# Mutating a nanobody against a DUF4911 protein

The target is a bacterial DUF4911 domain-containing protein: MREIKARIILLKLPVPKIGLFTALMDGSGRNAVVRTKEKKKDLVYVIATPDTYERTLEVLNYIKRHIPELEILGEVSSEELDIG

The starting binder is a nanobody (VHH): QVQLVESGGGSVQAGGSLRLSCAASGNTSSLYDMGWFRQGPGKEREGVASIRLSVGLTYYTDSVKGRFTISQDNAKNTIYLQMNSLKPEDTAMYFCAGSTKNELGPLREGYFDYWGRGTQVTVSS

Computed backbone of the complex, before any changes:
């Protein structure tokens, strides 16, 4: 059985581009929450719900056109996040 | 069920190009991802490229970045692999793969549920 309460995408992008990334995510309709990884400044979590997951992927794909250095590394479990 | 049929394989000299096609048929609306894997002589099968069909999001293994391009034609339930600047080490049987899982599992063999029979690509020096 798979836990699907949050859908969390791990990204890598240049630190100077994180502000632009966040602005583009916010402008796309608040589909997910953006949180940087504390120990690795170039890593970013995008936290979506099951309902917003596909839209969030669509937005990320669009953002890659503006930030070509953006790497989508994969989906991670909620246990990886210090969100409790 | 889903059937995957590859085409476009063949022989080419190093530096050349080939384009592979994979047509999906059957219950194709169940697919979230499609991709390409390859198995060279005496090697394990490895992921090459994959695409999330709904949004066009792509992934590539490092050894093909800049040389190979995966694309899709959703109207035809077909994906393509454009292979440029081919090298002898690209010689392999190339397999089309599809996944019915709504997850983010690029290039992992176990993520993919359906497999084609493969098409041979041979790159000579």
């Amino acid at each position: 059985m798979r836990e699907i309460k949050a859908r969390i995408i791990l990204l890598k992008l240049p630190v100077p581009k994180i502000g632009l990334f966040t602005a583009l995510m916010d402008g796309s309709g608040r589909n997910a929450v953006v949180r940087t990884k504390e120990k690795k400044k170039d890593l970013v979590y995008v936290i979506a719900t099951p309902d917003t997951y596909e839209r969030t992927l669509e937005v990320l794909n669009y953002i890659k056109r503006h930030i070509p250095e953006l790497e989508i590394l994969g989906e991670v479990s909620s246990e990886e996040l210090d969100i409790g | 069920q889903v059937q995957l049929v590859e085409s476009g394989g063949g022989s080419v000299q190093a530096g050349g190009s080939l384009r592979l096609s994979c047509a999906a048929s059957g219950n194709t609306s169940s697919l979230y991802d499609m991709g390409w894997f390859r198995q060279g002589p005496g090697k394990e099968r490895e992921g090459v490229a994959s695409i999330r069909l709904s949004v066009g999001l792509t992934y590539y293994t490092d050894s093909v970045k800049g040389r190979f391009t995966i694309s899709q034609d959703n109207a035809k339930n077909t994906i393509y692999l454009q292979m440029n600047s081919l090298k002898p080490e690209d010689t392999a049987m190339y397999f089309c793969a599809g996944s019915t899982k709504n997850e983010l599992g690029p290039l992992r063999e176990g993520y993919f549920d359906y497999w084609g029979r493969g098409t041979q690509v041979t790159v000579s020096s």

Numbering runs sequentially along each chain, with no antibody scheme. The target site combines a helical face (Y53, E54, L57, E58, N61, K64) with strand residues R7 and E71 through E75. The effects described here come from a structural model, so both structures and outcomes are plausible predictions that have not been measured.

In the binder's CDR2, R52 and S54 engage target E54, V55 lies against the helix, and L57 touches target N61 and I72. In CDR3, N102 reaches target R7, while L104 rests on target I9, G74 and E75. Mutations always refer to the binder.

## The leucine contacts

Round 1 combines S99G, T100V, L104I and G105Y. Of the old residues, only L104 has steady contacts, with target I9, G74 and E75. The variant comes out behind the starting design in the prediction. The model cannot place it reliably, so the cause is unclear.

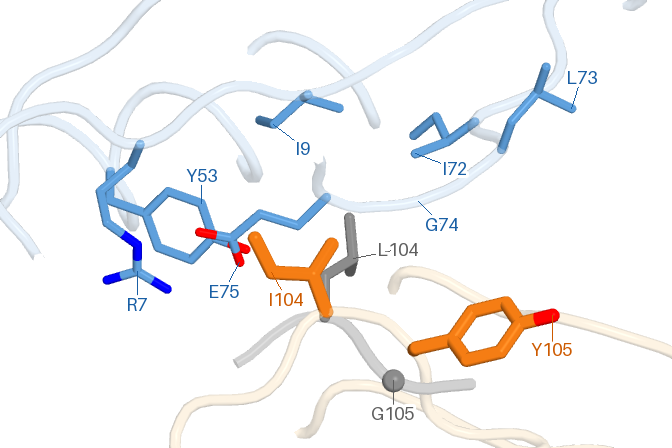
L104I and G105Y are overlaid on the earlier pose near target I9, G74 and E75, with old side chains gray, new ones orange and target residues blue. Dashes in these pictures mark polar contacts in a single prediction; some don't hold up in repeat predictions, and the text doesn't count them.

Round 2 tries L57S and E103Y. Binder L57 sits against target N61 and I72, while E103 only grazes target R7, Y53 and E75. Predicted binding is weaker, and no dependable pose emerges. Serine may be too small and polar to cover target I72, though the tyrosine could also contribute.

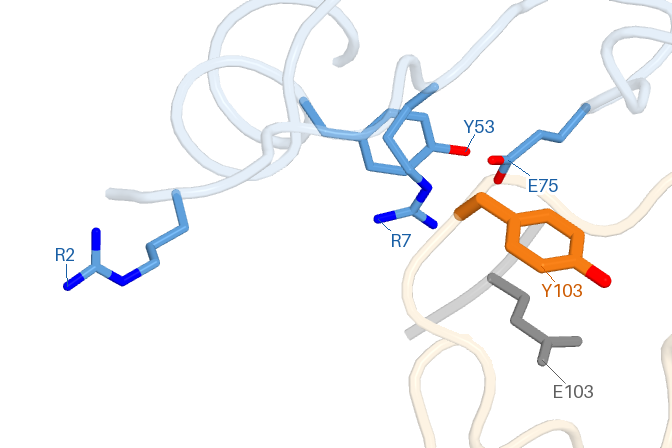
E103Y is shown with target R2, R7, Y53 and E75.

Round 3 pairs G56K with L104E, replacing a glycine that brushes target N61 and the leucine on target I9, G74 and E75. The pair is predicted to be deleterious. Its placement is uncertain, but a carboxylate would plausibly be unwelcome between the target's nonpolar I9 and acidic E75.

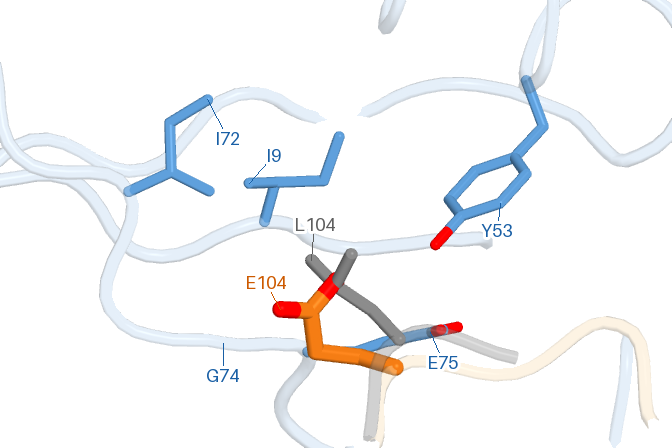
L104E is overlaid on the earlier pose beside target I9, G74 and E75.

## CDR1 and the helix-facing side

Round 4 introduces S29R and T100V, at positions with no lasting target contact. Predicted binding is improved, and this becomes the working design. Neither new residue engages the target, and binder V55 loses its packing against target L57, so the contacts do not explain the gain.

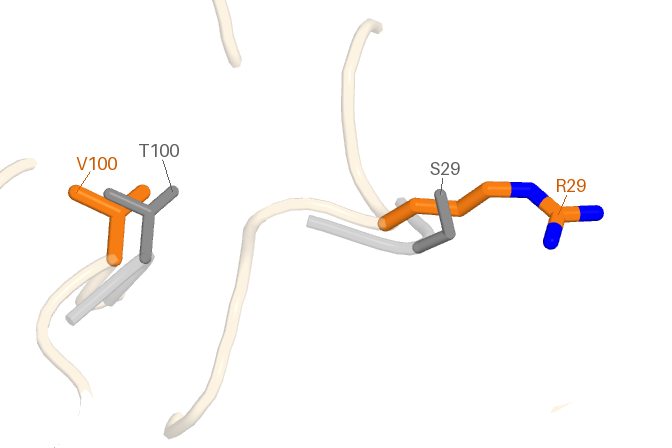
S29R and T100V are shown with no target residue close enough to draw.

Round 5 tests Y32V and R52I. Binder Y32 has no steady partner, whereas R52 forms a salt bridge with target E54 and leans on target L57. By the model, the variant is far less likely to bind, and it has no reliable pose. Isoleucine cannot replace arginine's charge pairing, which is a likely cost, although Y32V may matter too.

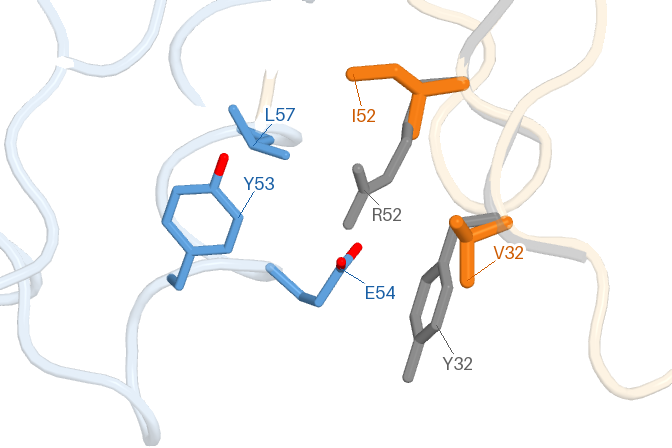
R52I and Y32V are overlaid on the earlier pose with target Y53, E54 and L57.

Round 6 makes R52S and L57Q, changing the arginine paired with target E54 and the leucine on target N61 and I72. Predicted binding is greatly reduced. The model settles on no clear arrangement, perhaps because CDR2 gives up a salt bridge and a hydrophobic contact at once.

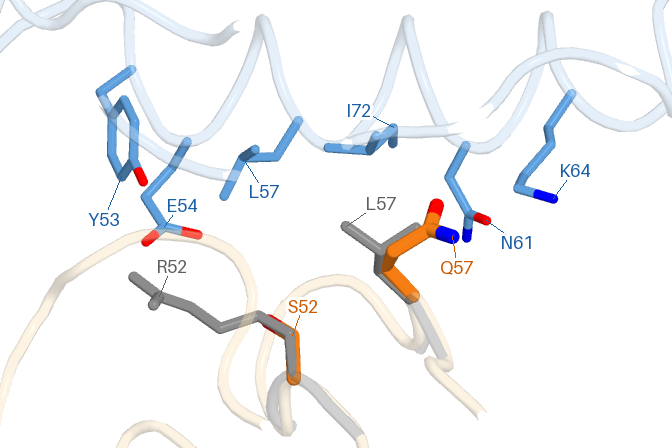
L57Q and R52S are overlaid on the earlier pose near target E54, L57, N61 and I72.

## The strand around target E75 and the neighboring helix

Round 7 brings D33N, Y59F, L104I and G105F. Binder D33 and G105 make no steady contact, and Y59 touches target I72. In the working design, L104 lies against target I9, L57, G74 and E75, with a backbone hydrogen bond to the last. The variant comes out ahead in the prediction, and all four mutations are carried forward.

Binder I104 packs less widely, keeping target L57, but adds a backbone-to-backbone hydrogen bond with target E75, against which binder F105 and E103 now rest. Binder F59 stays on target I72, and N33 remains out of contact. Binder V55 regains target L57, and T58 gains a backbone hydrogen bond to target K64. Beta-branched isoleucine favors an extended backbone and may help the loop pair with the strand. However, L104I also appears in round 1, so its company evidently matters.

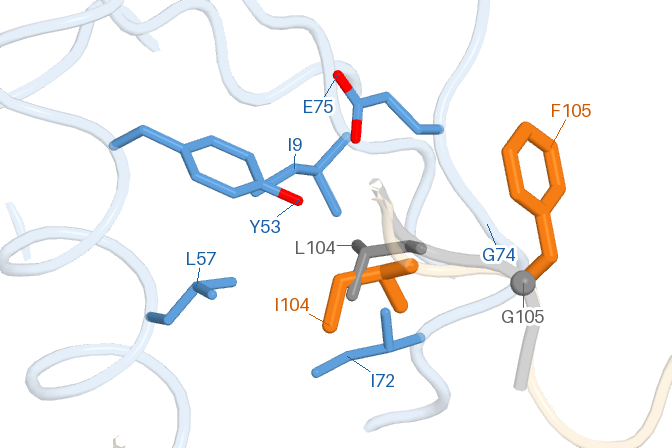
L104I and G105F are shown with target I9, L57, G74 and E75.

Round 8 combines S54N, T58Y, N102W and E103F. The first three old residues hydrogen-bond to target E54, K64 and R7 respectively, and E103 touches target E75. Predicted binding is much weaker, with no trustworthy pose. Three new aromatics may crowd these polar contacts, but no single cause can be separated out.

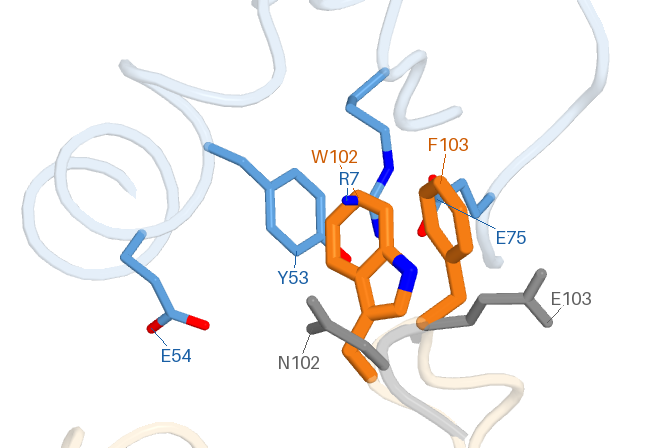
N102W and E103F are overlaid on the earlier pose near target R7, Y53, E54 and E75.

Round 9 applies E103K and F105V to two residues resting on target E75. This variant is less likely to bind, by the model. Binder K103 only skims target E75 and forms no salt bridge, while V105 has no steady contact. Binder I104 picks up target I9 but loses its backbone pairing with target E75, suggesting that its neighbors help hold it in register.

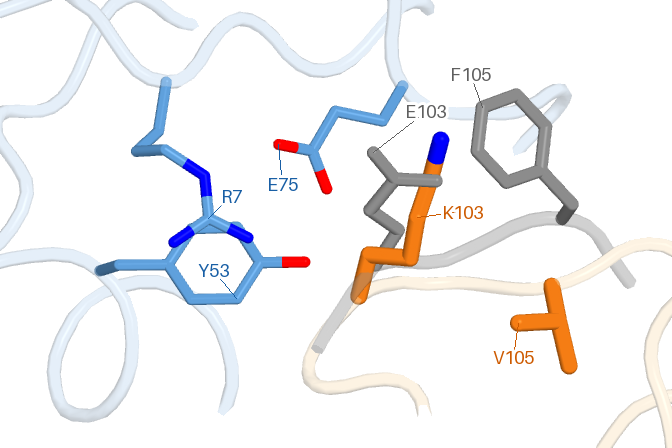
E103K and F105V are shown with target R7, Y53 and E75.

Round 10 tries R52E, G56S, T58D and P106W. Binder R52 pairs with target E54, and T58 hydrogen-bonds to target K64. Binder G56 grazes target N61, as P106 does target I72 through G74. The result falls far behind in the prediction.

Binder D58 gains a salt bridge with target K64, W106 meets target L73, and S56 changes little. However, target E54 loses both its salt bridge and its hydrogen bond from binder S54. Target E75 loses binder F105 and has the like charge of binder E103 close by. These costs probably outweigh the additions.

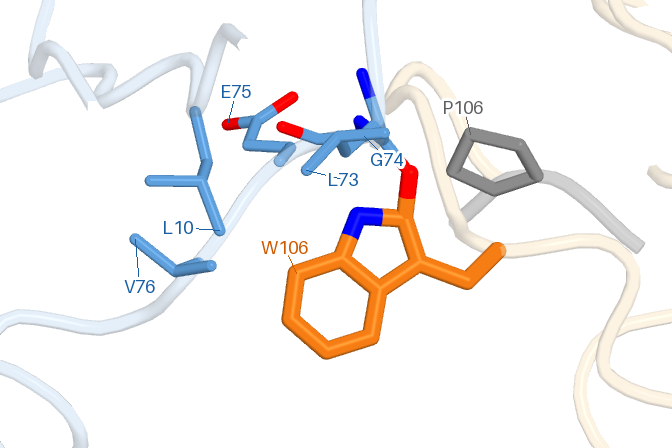
P106W is shown near target L73, G74 and E75, with the old binder overlaid on the new pose.

Round 11 pairs L57Y with I104L. Binder L57 touches target N61 and I72, while I104 touches target L57 and pairs with the backbone of target E75. Predicted binding is reduced. Binder Y57 additionally reaches target K64, but T58 loses its bond there. At target E75, binder L104 retains a hydrogen bond, yet the backbone pairing and F105 packing disappear. This fits a preference for isoleucine in this loop without isolating it.

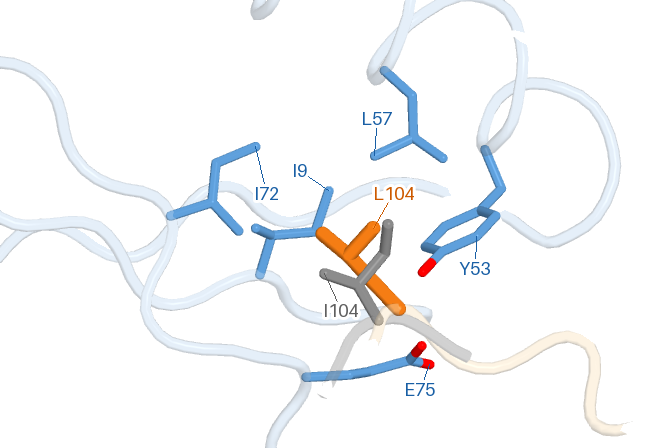
I104L is shown with target I9, Y53, L57, I72 and E75.

Round 12 makes I104F, F105R, P106G and F112M. Binder I104 and F105 hold target E75, P106 brushes the strand, and F112 has no steady contact. The set is predicted to be strongly deleterious.

Binder F104 keeps the backbone pairing and adds a backbone hydrogen bond to target Y53, and R105 forms a salt bridge with target E80. Binder G106 and M112 offer little or no contact. Meanwhile, binder N102 loses its bond to target R7, and E103 sits near the like charge of target E75. Lost packing and a more flexible loop may be responsible.

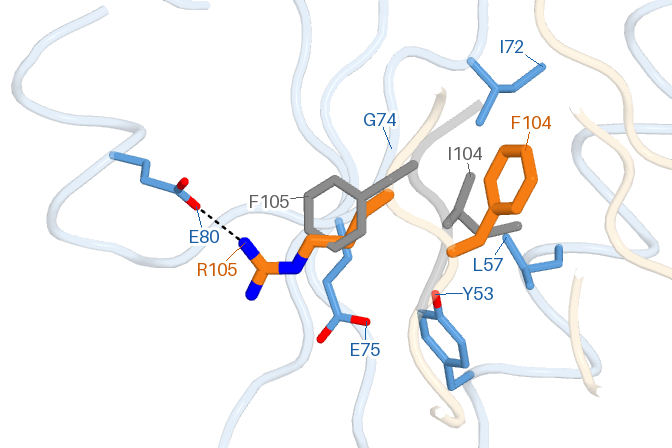
I104F and F105R are shown with target Y53, L57, E75 and E80.

## The patch around target N61, K64 and I72

Round 13 introduces G56Q and F59E. Binder G56 hardly reaches target N61, and F59 lies on target I72. Predicted binding is stronger, and both mutations join the working design.

Binder Q56 makes a backbone hydrogen bond to target N61. Binder E59 forms a salt bridge with target K64, rests against target E71 and I72, and hydrogen-bonds to the latter's backbone. Binder L57 and P106 gain packing on target K64 and I72 respectively, while binder T58 and N102 lose their hydrogen bonds. Glutamate probably suits this spot because its methylenes still pack while its carboxylate serves both the lysine and the strand.

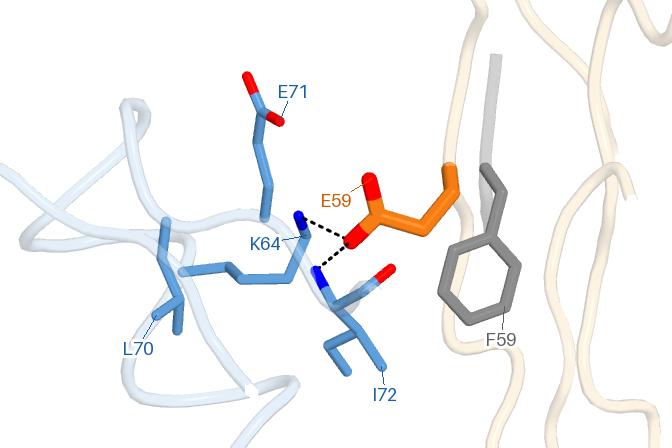
F59E is shown with target K64, L70, E71 and I72.

Round 14 tests E59Y and P106E. Binder E59 engages target K64, E71 and I72, and P106 also touches that isoleucine. Predicted binding drops sharply. Binder Y59 and E106 scarcely reach the target, and the salt bridge to target K64 is gone, as is one between binder K65 and target E71. Relief of a repulsion between binder D62 and target E71 apparently cannot compensate.

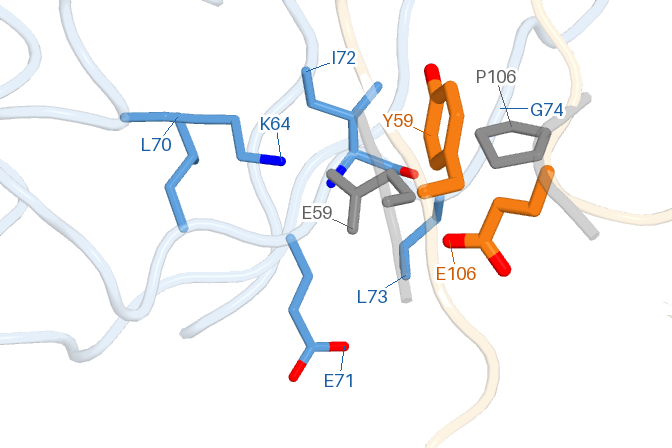
E59Y and P106E are shown with target K64, E71, I72 and L73.

Round 15 combines R52H and Q56Y. Binder R52 contacts target E54 and L57, and Q56 bonds to target N61. The model rates the variant much less likely to bind and cannot position it with confidence. Histidine is shorter than arginine and mostly neutral, so it is probably a poor partner for target E54, though the tyrosine may share the blame.

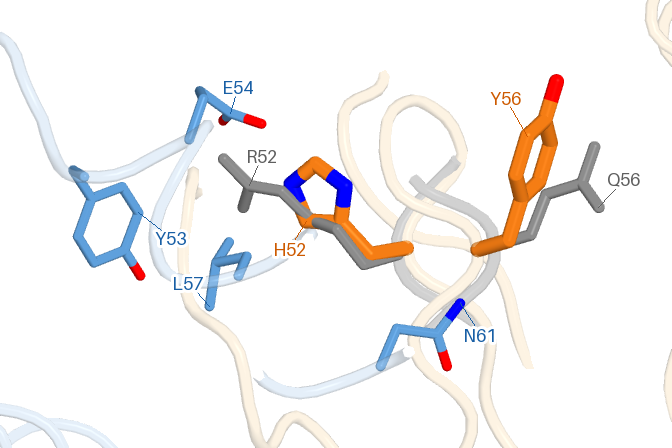
R52H and Q56Y are overlaid on the earlier pose near target E54, L57 and N61.

Round 16 pairs E59Y with N102D. Binder E59 links target K64 to the strand, while N102 now only brushes target R7, Y53 and E54. The variant comes out far behind in the prediction. Binder D102 gains a salt bridge and a backbone hydrogen bond with target R7, but Y59 merely rests on target I72, and binder L57 and P106 lose packing. As in round 14, losing the glutamate's polar contacts is the likely cost.

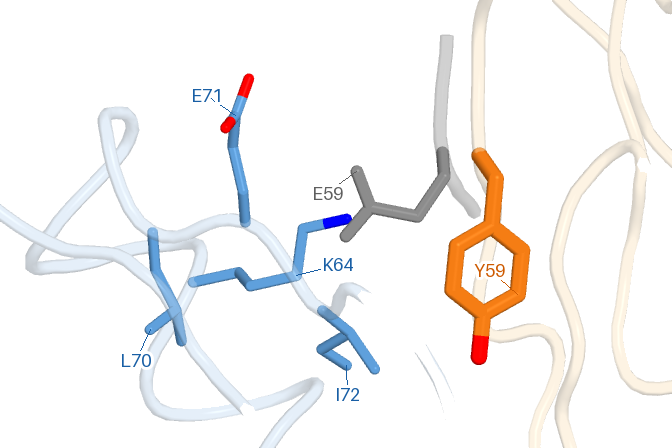
E59Y is shown with target K64, L70, E71 and I72.

## The whole interface

The best design is the one from round 13, carrying S29R, D33N, G56Q, Y59E, T100V, L104I and G105F. Its predicted binding is far stronger than the starting design's, with moderate confidence in the modelled interface.

Its sequence is: QVQLVESGGGSVQAGGSLRLSCAASGNTRSLYNMGWFRQGPGKEREGVASIRLSVQLTEYTDSVKGRFTISQDNAKNTIYLQMNSLKPEDTAMYFCAGSVKNEIFPLREGYFDYWGRGTQVTVSS

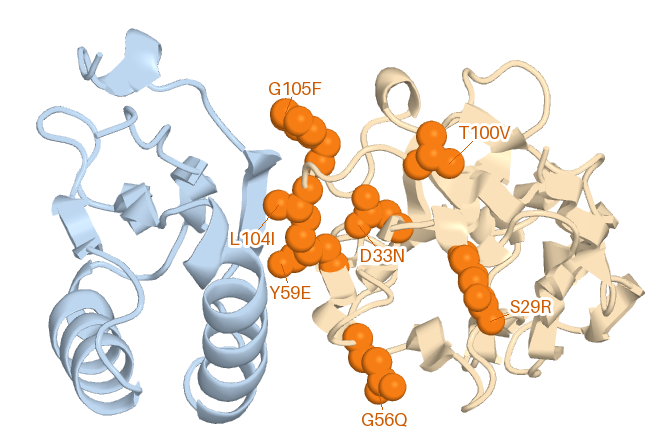
The final complex is shown with the target pale blue, the binder pale orange and side chains that differ from the start as orange spheres.

Along the helix, the predictions favor a long positive side chain at binder position 52, joined by S54 in holding target E54. They also favor aliphatic residues at binder positions 55 and 57, and glutamate at 59, introduced alongside Q56, to link target K64 with the backbone of target I72. Along the strand, they favor binder I104, F105 and P106: a beta-branched residue pairing with the backbone of target E75, an aromatic covering target G74 and E75, and a proline against target I72.

The predictions argue against replacing binder R52 or E59, making binder position 57 polar, or putting an acid at 104, though each of these lessons comes from combined mutations. New salt bridges to target R7, K64 or E80 do not rescue predicted binding when established contacts are given up.